Client: A lone histidine sits in a loop at the edge of this site, next to strands carrying both acidic and nonpolar side chains. The target is a DUF1579 domain-containing protein from Pseudomonadota, and the design is a 64-residue helical minibinder.

Target sequence: MGNAQNRSETVPVACPQALDVTALHLYGAWQARWDGVSEAATLTLGRSEDHPDGLRGTIRRPAGQSPAQALVAGDVDNGAFTLEESIDGRAISATWSGSFADQACGKEIRGTWTDTATRIERAFVLRKQPGWQ

Starting binder: QKIKEIFEEFIKSVTSSDPLKAYEDFRKKVRKVLKEMNLTPEEQAKYMAKARKLAEEYLAELKQ

Here is the predicted structure of the unmutated complex.
Amino acid sequence: MGNAQNRSETVPVACPQALDVTALHLYGAWQARWDGVSEAATLTLGRSEDHPDGLRGTIRRPAGQSPAQALVAGDVDNGAFTLEESIDGRAISATWSGSFADQACGKEIRGTWTDTATRIERAFVLRKQPGWQ
Amino acid sequence: QKIKEIFEEFIKSVTSSDPLKAYEDFRKKVRKVLKEMNLTPEEQAKYMAKARKLAEEYLAELKQ
């Protein structure tokens, strides 16, 4: 009888400490919340083809929020999470800088989101959602 | 200065059609320099954040 096909489990530590988080730990869907903003957005992160240690993805906000969708690129290094948003791929619309919560296994990131045009800063929390694979 | 050269490359690239790649390249190059400086992980993150903020401020000044 065949078991579930779980052969592709990679070797990264299942619960990394903040300084040991790698890009592989961050692939998947994240709920994004900002201080002063009632609705959450969904951030989806995957591997960057241009930089194997980097992140690429999208962020989607609920209908009626702006921007509704944007491209993102970022990375993690030495416990620091960074991300840039671009609505159209031609200009950066926002930046994110954060760190990983203690004892959260790399699944909770907190920091500052900055709108590049207005320079307004908002605190954010990212929480990783259960993955499909 | 290595950082000045990296910064100039970033400015040239970010005004092209792929600003996300420009930031990716900038972060990678600055981090390589910082790792050569025998810094703690906290110092590396601090200086990387500072370098990113300066890049953002420079771009904002170009609009003026």

Consultant: The structures are predicted, and every binding outcome is computed from them rather than measured.

Client: Is there any binding penalty from Arg52Trp?

Consultant: Yes, a predicted penalty, so the starting design remains the lead. Arg52, on the binder's third helix, forms a salt bridge with the target's Glu84, rests against Thr82, and hydrogen-bonds to Ser97 and the backbone of Leu83 and Trp96. With tryptophan, the binder cannot be placed reliably. A neutral ring probably cannot reproduce that polar network.

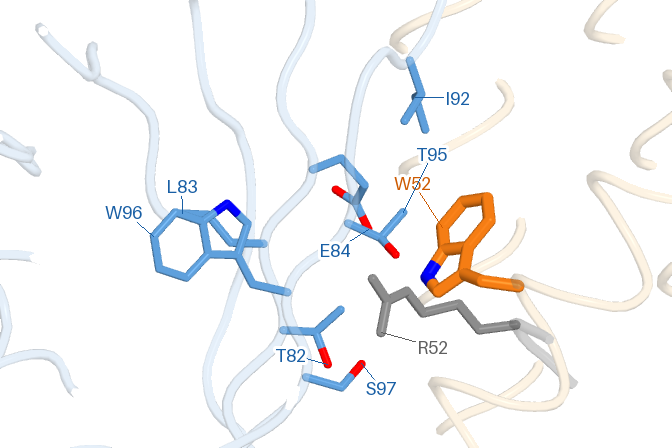
Arg52Trp, with the old side chain gray, the new one orange, and target residues including Glu84, Trp96 and Ser97 blue. Each close-up shows one of several predicted models, with close polar atoms joined by dashes; the discussion ignores those that don't recur across predictions.

Client: Does Lys28Phe strengthen binding to the target?

Consultant: Yes, it strengthens predicted binding and becomes the current lead. On the second helix, lysine touches only the target's His51, whereas phenylalanine also reaches Asp53, Gly54 and Asp75. The flat ring seems to cover this loop better than a flexible chain does.

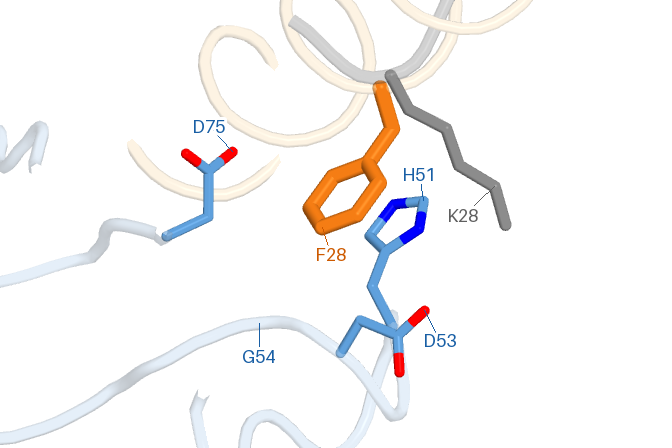
Lys28Phe beside target His51, Asp53, Gly54 and Asp75.

Client: Would Arg31Ile + Ala60Leu tighten the binder's grip?

Consultant: No, the modelled grip is far weaker, and both are dropped. Arg31 pairs with the target's Asp75 and Asp77, while Ala60 lies against target Arg119. The variant has no dependable bound arrangement. Lost charge pairing or crowding at position 60 could be responsible.

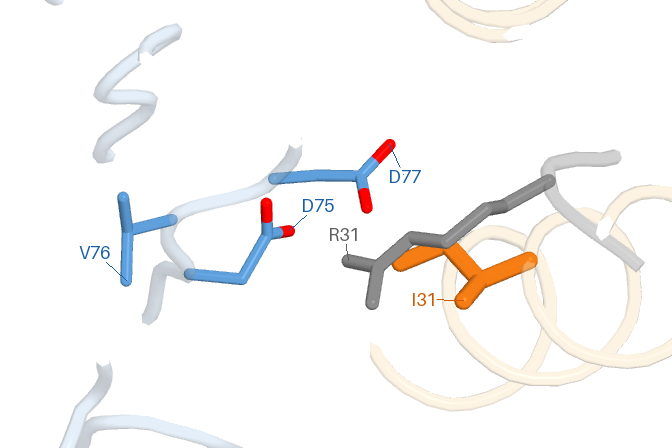
Arg31Ile with target Asp75, Val76 and Asp77.

Client: Can you tell me whether Glu56Tyr + Ala60Glu improves affinity?

Consultant: Predicted affinity drops sharply, so the lead stands. Glu56, on the third helix, hydrogen-bonds to the target's Thr95, and Ala60 sits one turn along. The new complex is too uncertain to read contacts from. Both replacements add bulk, but neither can be blamed alone.

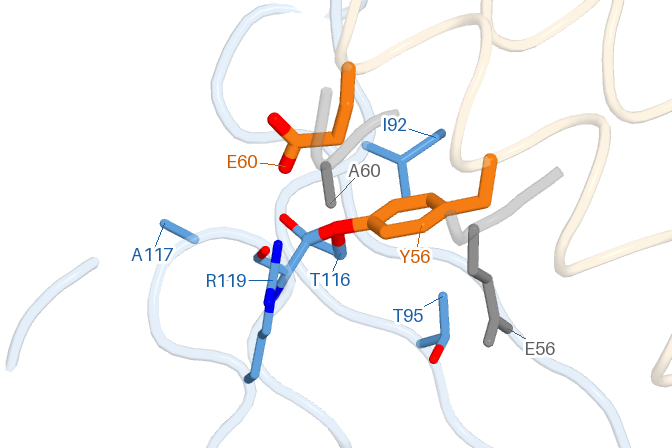
Glu56Tyr + Ala60Glu near target Ile92, Thr95 and Arg119.

Client: Would Glu56Leu be worth keeping for binding purposes?

Consultant: Yes, computed binding improves, making this the current lead. Leucine gives up the hydrogen bond to target Thr95 but still leans on it and reaches Ile92, a patch that apparently suits an aliphatic side chain. Elsewhere, binder Lys21 gains a salt bridge to target Asp50, while binder Pro19 loses much of its packing.

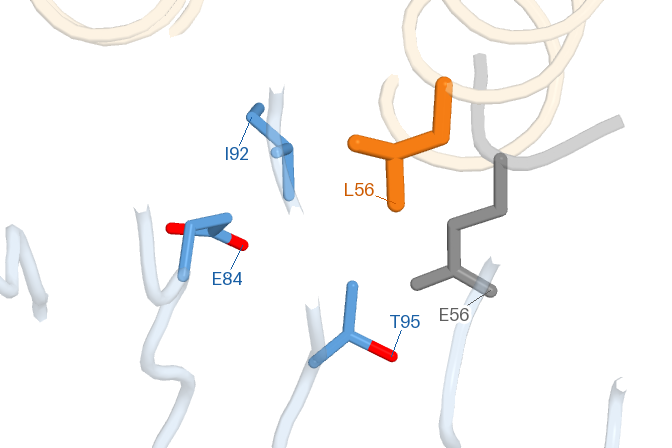
Glu56Leu with target Glu84, Ile92 and Thr95.

Client: Should Arg52Asn be considered a downgrade from the current lead?

Consultant: Yes, a large predicted downgrade, and it is discarded. Asparagine only grazes the target's Thr82, and arginine's salt bridge and hydrogen bonds vanish, presumably for want of length and charge. Binder Arg27 picks up a bridge to target Glu84, which does not make up the loss.

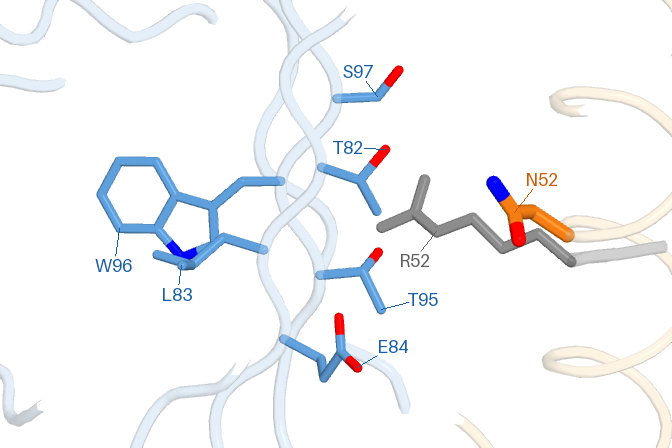
Arg52Asn with target Thr82, Glu84, Trp96 and Ser97.

Client: Any binding penalty from Pro19Val + Lys63Asn?

Consultant: None; the prediction is a gain, and both join the lead. Pro19, early in the second helix, touches only target Arg90 by now. Valine lies along the target's Gly89, Arg90, Ala91 and Ile92 and makes a backbone hydrogen bond with Gly89, plausibly using the amide hydrogen that proline lacks. Lys63 rests on target Ala91, while asparagine just brushes Arg90 and Ala91. The contacts change most at position 19, but this round cannot divide the credit.

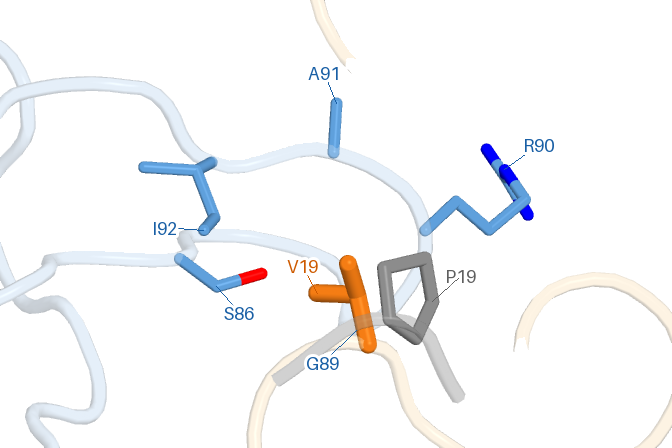
Pro19Val beside target Gly89, Arg90, Ala91 and Ile92.

Client: Does Thr15Lys + Pro41Ile + Leu59Ile strengthen binding?

Consultant: Yes, modelled binding is stronger, and all three carry forward. Position 15, on the first helix, makes no lasting target contact either way. Ile41 trades proline's backbone hydrogen bond to target Asn78 for packing against it. Ile59 keeps leucine's contact with target Ile92 and adds Ala91, and binder Asn63 now hydrogen-bonds to the backbone of target Arg90. The third helix may be seated better, though no single change is isolated.

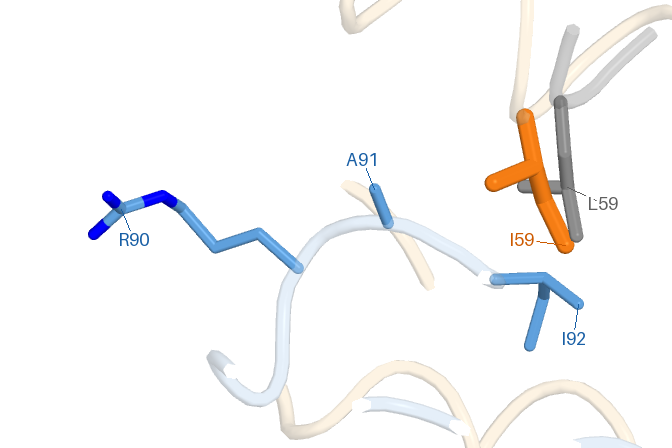
Leu59Ile with target Arg90, Ala91 and Ile92.

Client: Would Val14Ala + Arg52Asn strengthen the hold on the target?

Consultant: No, the predicted hold weakens greatly, and the lead is unchanged. Position 14 stays out of the interface, while Asn52 keeps none of arginine's contacts around target Glu84. Given its earlier result, Arg52Asn could explain the decline by itself.

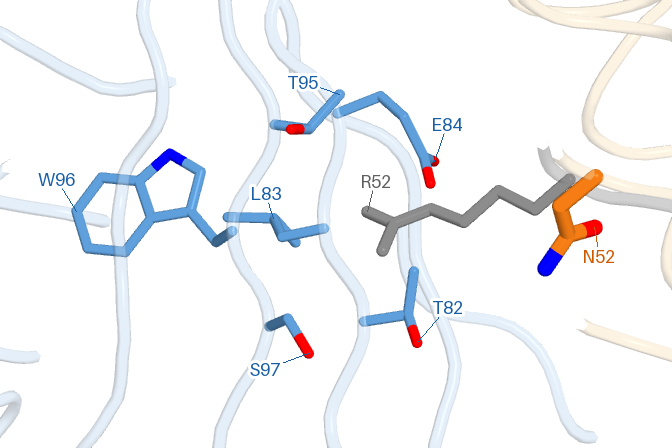
Arg52Asn near target Thr82, Leu83, Glu84 and Ser97.

Client: Tell me whether Glu24Val + Arg31Met + Ile41Phe improves affinity.

Consultant: Computed affinity falls steeply, so none is kept. Glu24, on the second helix, hydrogen-bonds to the target's Ser48, forms a salt bridge with Arg56, and touches His51 and Ala73. Valine retains only His51. Met31 still meets target Asp77 but cannot form arginine's salt bridges, and Phe41 contacts target Asn78 as isoleucine does. Losing charge pairs at two positions is a likely cause.

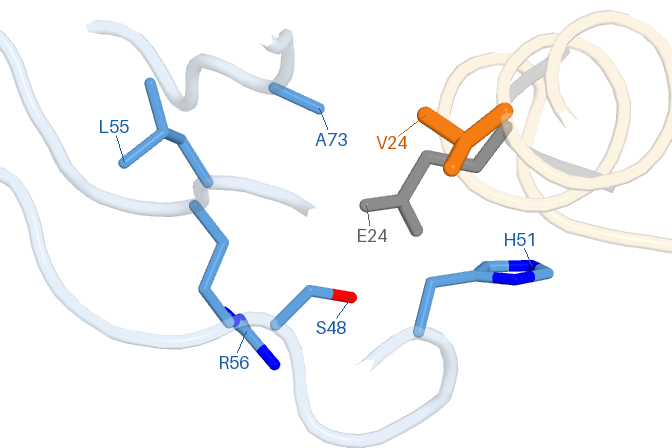
Glu24Val with target Ser48, His51, Arg56 and Ala73.

Client: If Glu24Val were adopted alone, would it be worth keeping?

Consultant: No, expected binding declines, though less than with the triple change. Valine again touches only target His51. Glutamate's bonds to target Ser48 and Arg56 seem to outweigh any repulsion from nearby Asp50. The comparison also suggests that Arg31Met, Ile41Phe or both add a cost.

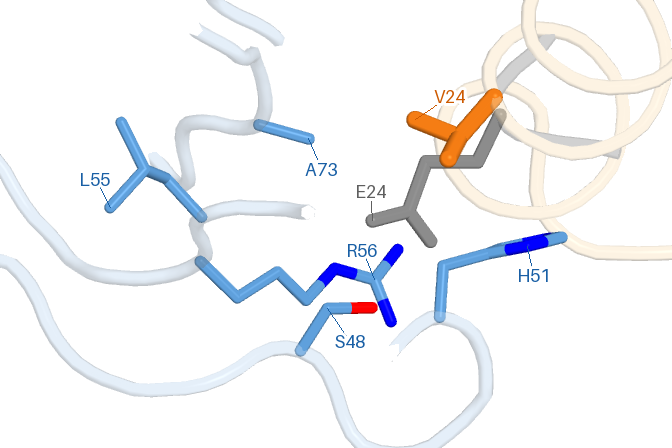
Glu24Val near target Ser48, His51, Leu55 and Arg56.

Client: Is Val19Gln a downgrade from the current lead?

Consultant: No, it is predicted to be a lateral move, and valine stays. Glutamine keeps the backbone bond to target Gly89 and adds hydrogen bonds to the backbone of Arg90 and Ile92. Binder Leu20 and Glu24 lose some packing, however, which may cancel the benefit.

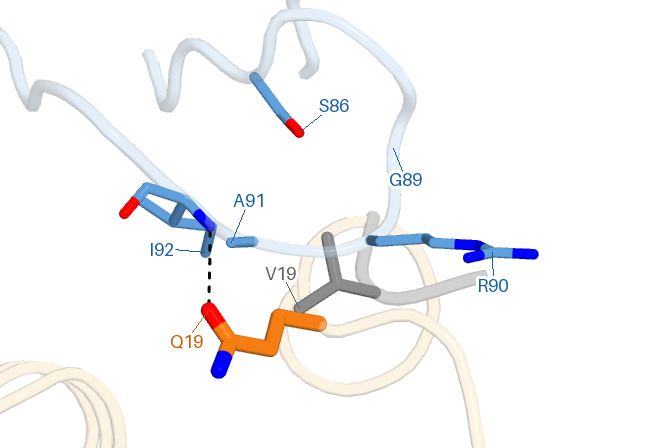
Val19Gln beside target Gly89, Arg90, Ala91 and Ile92.

Client: Does Leu34Ala carry any binding penalty?

Consultant: None is predicted, and no bonus either, so leucine remains. Neither side chain engages the target steadily from this spot on the second helix. Binder Gln44 gains a hydrogen bond to target Asp77, with no evident benefit.

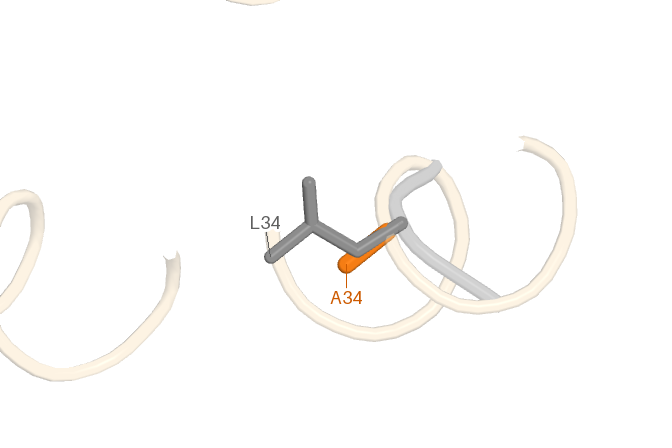
Leu34Ala, with no target residue near enough to be drawn.

Client: Does Val14Ala + Glu24Val make binding stronger?

Consultant: No, modelled binding gets much weaker, and the pair is set aside. Val24 again loses the links to target Ser48 and Arg56, and binder Val19 loses packing against target Gly89 and Ile92. The drop exceeds that of Glu24Val alone, although position 14 has no steady target contact. Val14 might support the binder's fold, but the contacts do not establish that.

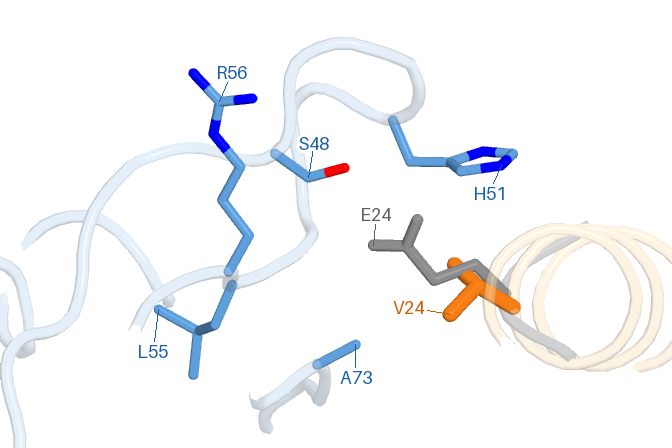
Glu24Val alongside target Ser48, His51, Arg56 and Ala73.

Client: Would Ile6Ala + Tyr23Leu + Glu24Val strengthen the grip?

Consultant: No, it weakens the predicted grip, so the lead holds. Position 6 is outside the interface. Leu23 keeps tyrosine's contact with target Glu84 and adds Ile92, while Val24 touches target His51 and Ala73 without glutamate's polar bonds. The outcome resembles Glu24Val alone, so the other changes offer no clear rescue.

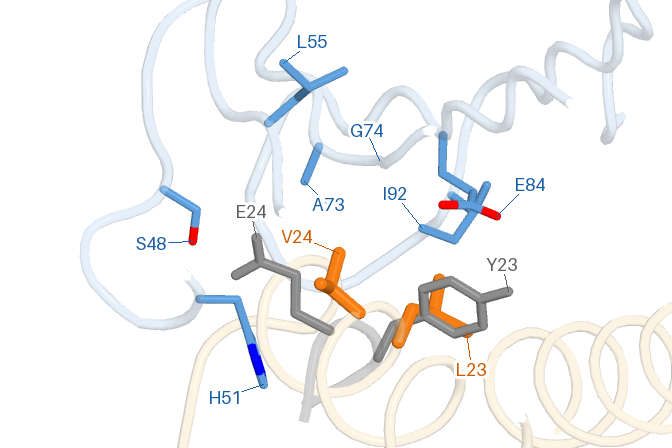
Tyr23Leu + Glu24Val with target His51, Ala73, Glu84 and Ile92.

Client: Can you say whether Arg27Tyr improves affinity?

Consultant: Computed affinity is steady, and arginine stays. From the second helix, Arg27 forms a salt bridge with target Asp75 and a hydrogen bond with Thr82. Tyrosine loses Thr82 but lies against Asp75 and hydrogen-bonds to it, while binder Tyr23 gains a bond to target Glu84. A neutral donor seems sufficient here.

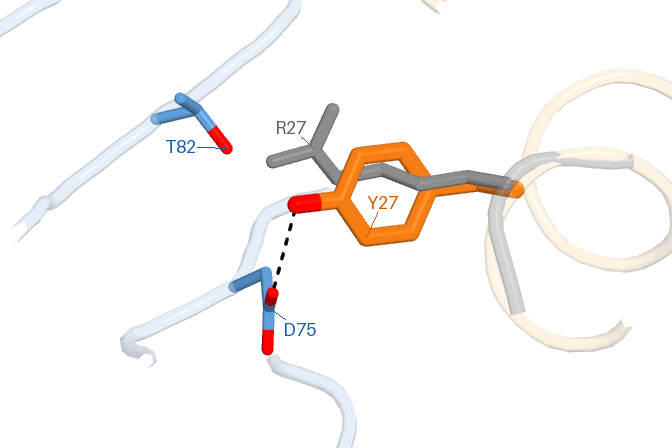
Arg27Tyr with target Asp75 and Thr82.

Client: Would Asp25Lys + Lys35Ser be worth adopting?

Consultant: No, predicted binding declines severely. Asp25 hydrogen-bonds to the target's His51, which lysine scarcely reaches, and Ser35 loses lysine's salt bridge to target Asp77. Binder Arg27 and Phe28 also shed contacts. The second helix may loosen, though either change could be the main cause.

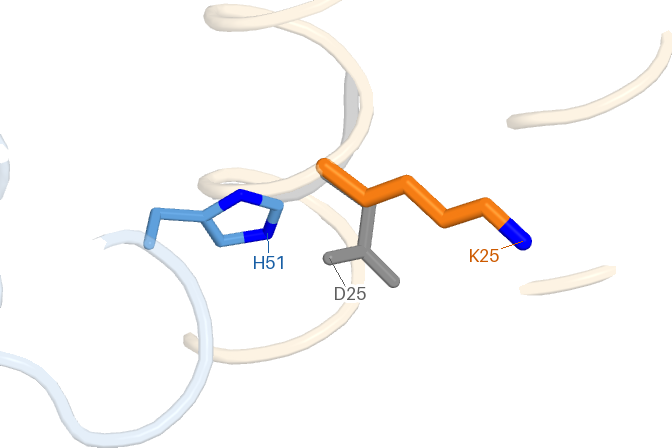
Asp25Lys beside target His51.

Client: Should Arg52Gln count as a downgrade?

Consultant: Yes, it is a predicted downgrade and is not kept. Glutamine merely skims target Thr82, without arginine's bonds to Leu83, Glu84, Trp96 and Ser97. It costs less than asparagine, a difference its contacts do not explain.

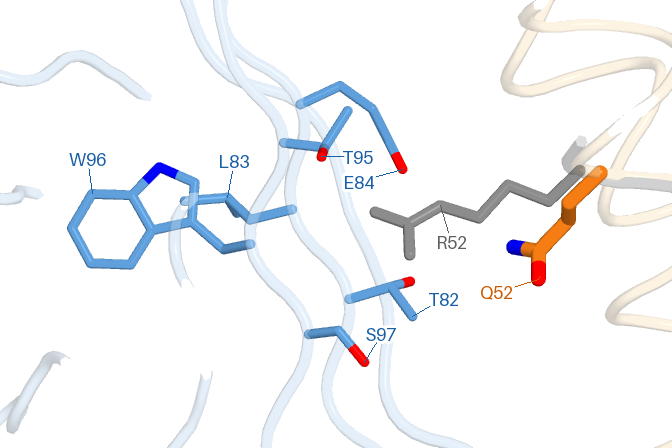
Arg52Gln with target Thr82, Glu84, Trp96 and Ser97.

Client: Which design comes out best overall?

Consultant: The one carrying Thr15Lys + Pro19Val + Lys28Phe + Pro41Ile + Glu56Leu + Leu59Ile + Lys63Asn. Its predicted binding is far better than the starting design's, and its interface is modelled with confidence.

Final binder: QKIKEIFEEFIKSVKSSDVLKAYEDFRFKVRKVLKEMNLTIEEQAKYMAKARKLALEYIAELNQ

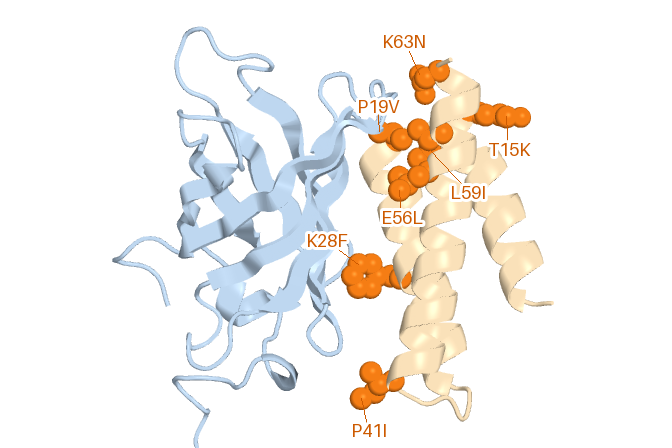
The final complex, with the target pale blue, the binder pale orange, and side chains that differ from the start as orange spheres.

Client: So what does this target want from a binder?

Consultant: The predictions favor charged anchors with nonpolar packing around them. The clearest anchors are binder Arg52, reaching target Glu84 and the neighbouring strand backbone, and binder Glu24, pairing with target Ser48 and Arg56. They also favor keeping Arg31 and Lys35 opposite the target's Asp75 and Asp77 patch, and Asp25 beside its His51, though that evidence comes from combined changes.

For packing, they favor an aromatic ring at position 28 against the target's His51 loop, and leucine at 56 over its Ile92 and Thr95. Val19, Ile41 and Ile59 belong to favorable combinations, without individual proof. Position 19 also accepts glutamine, which preserves the backbone bond to target Gly89, while 27 tolerates tyrosine and 34 tolerates alanine.

They argue against replacing Arg52 with a neutral residue, small or large, trading Glu24 for a nonpolar one such as valine, or stripping charge pairs from the second helix. Larger side chains at position 60 also call for caution, since they appear only in pairs with much weaker predicted binding.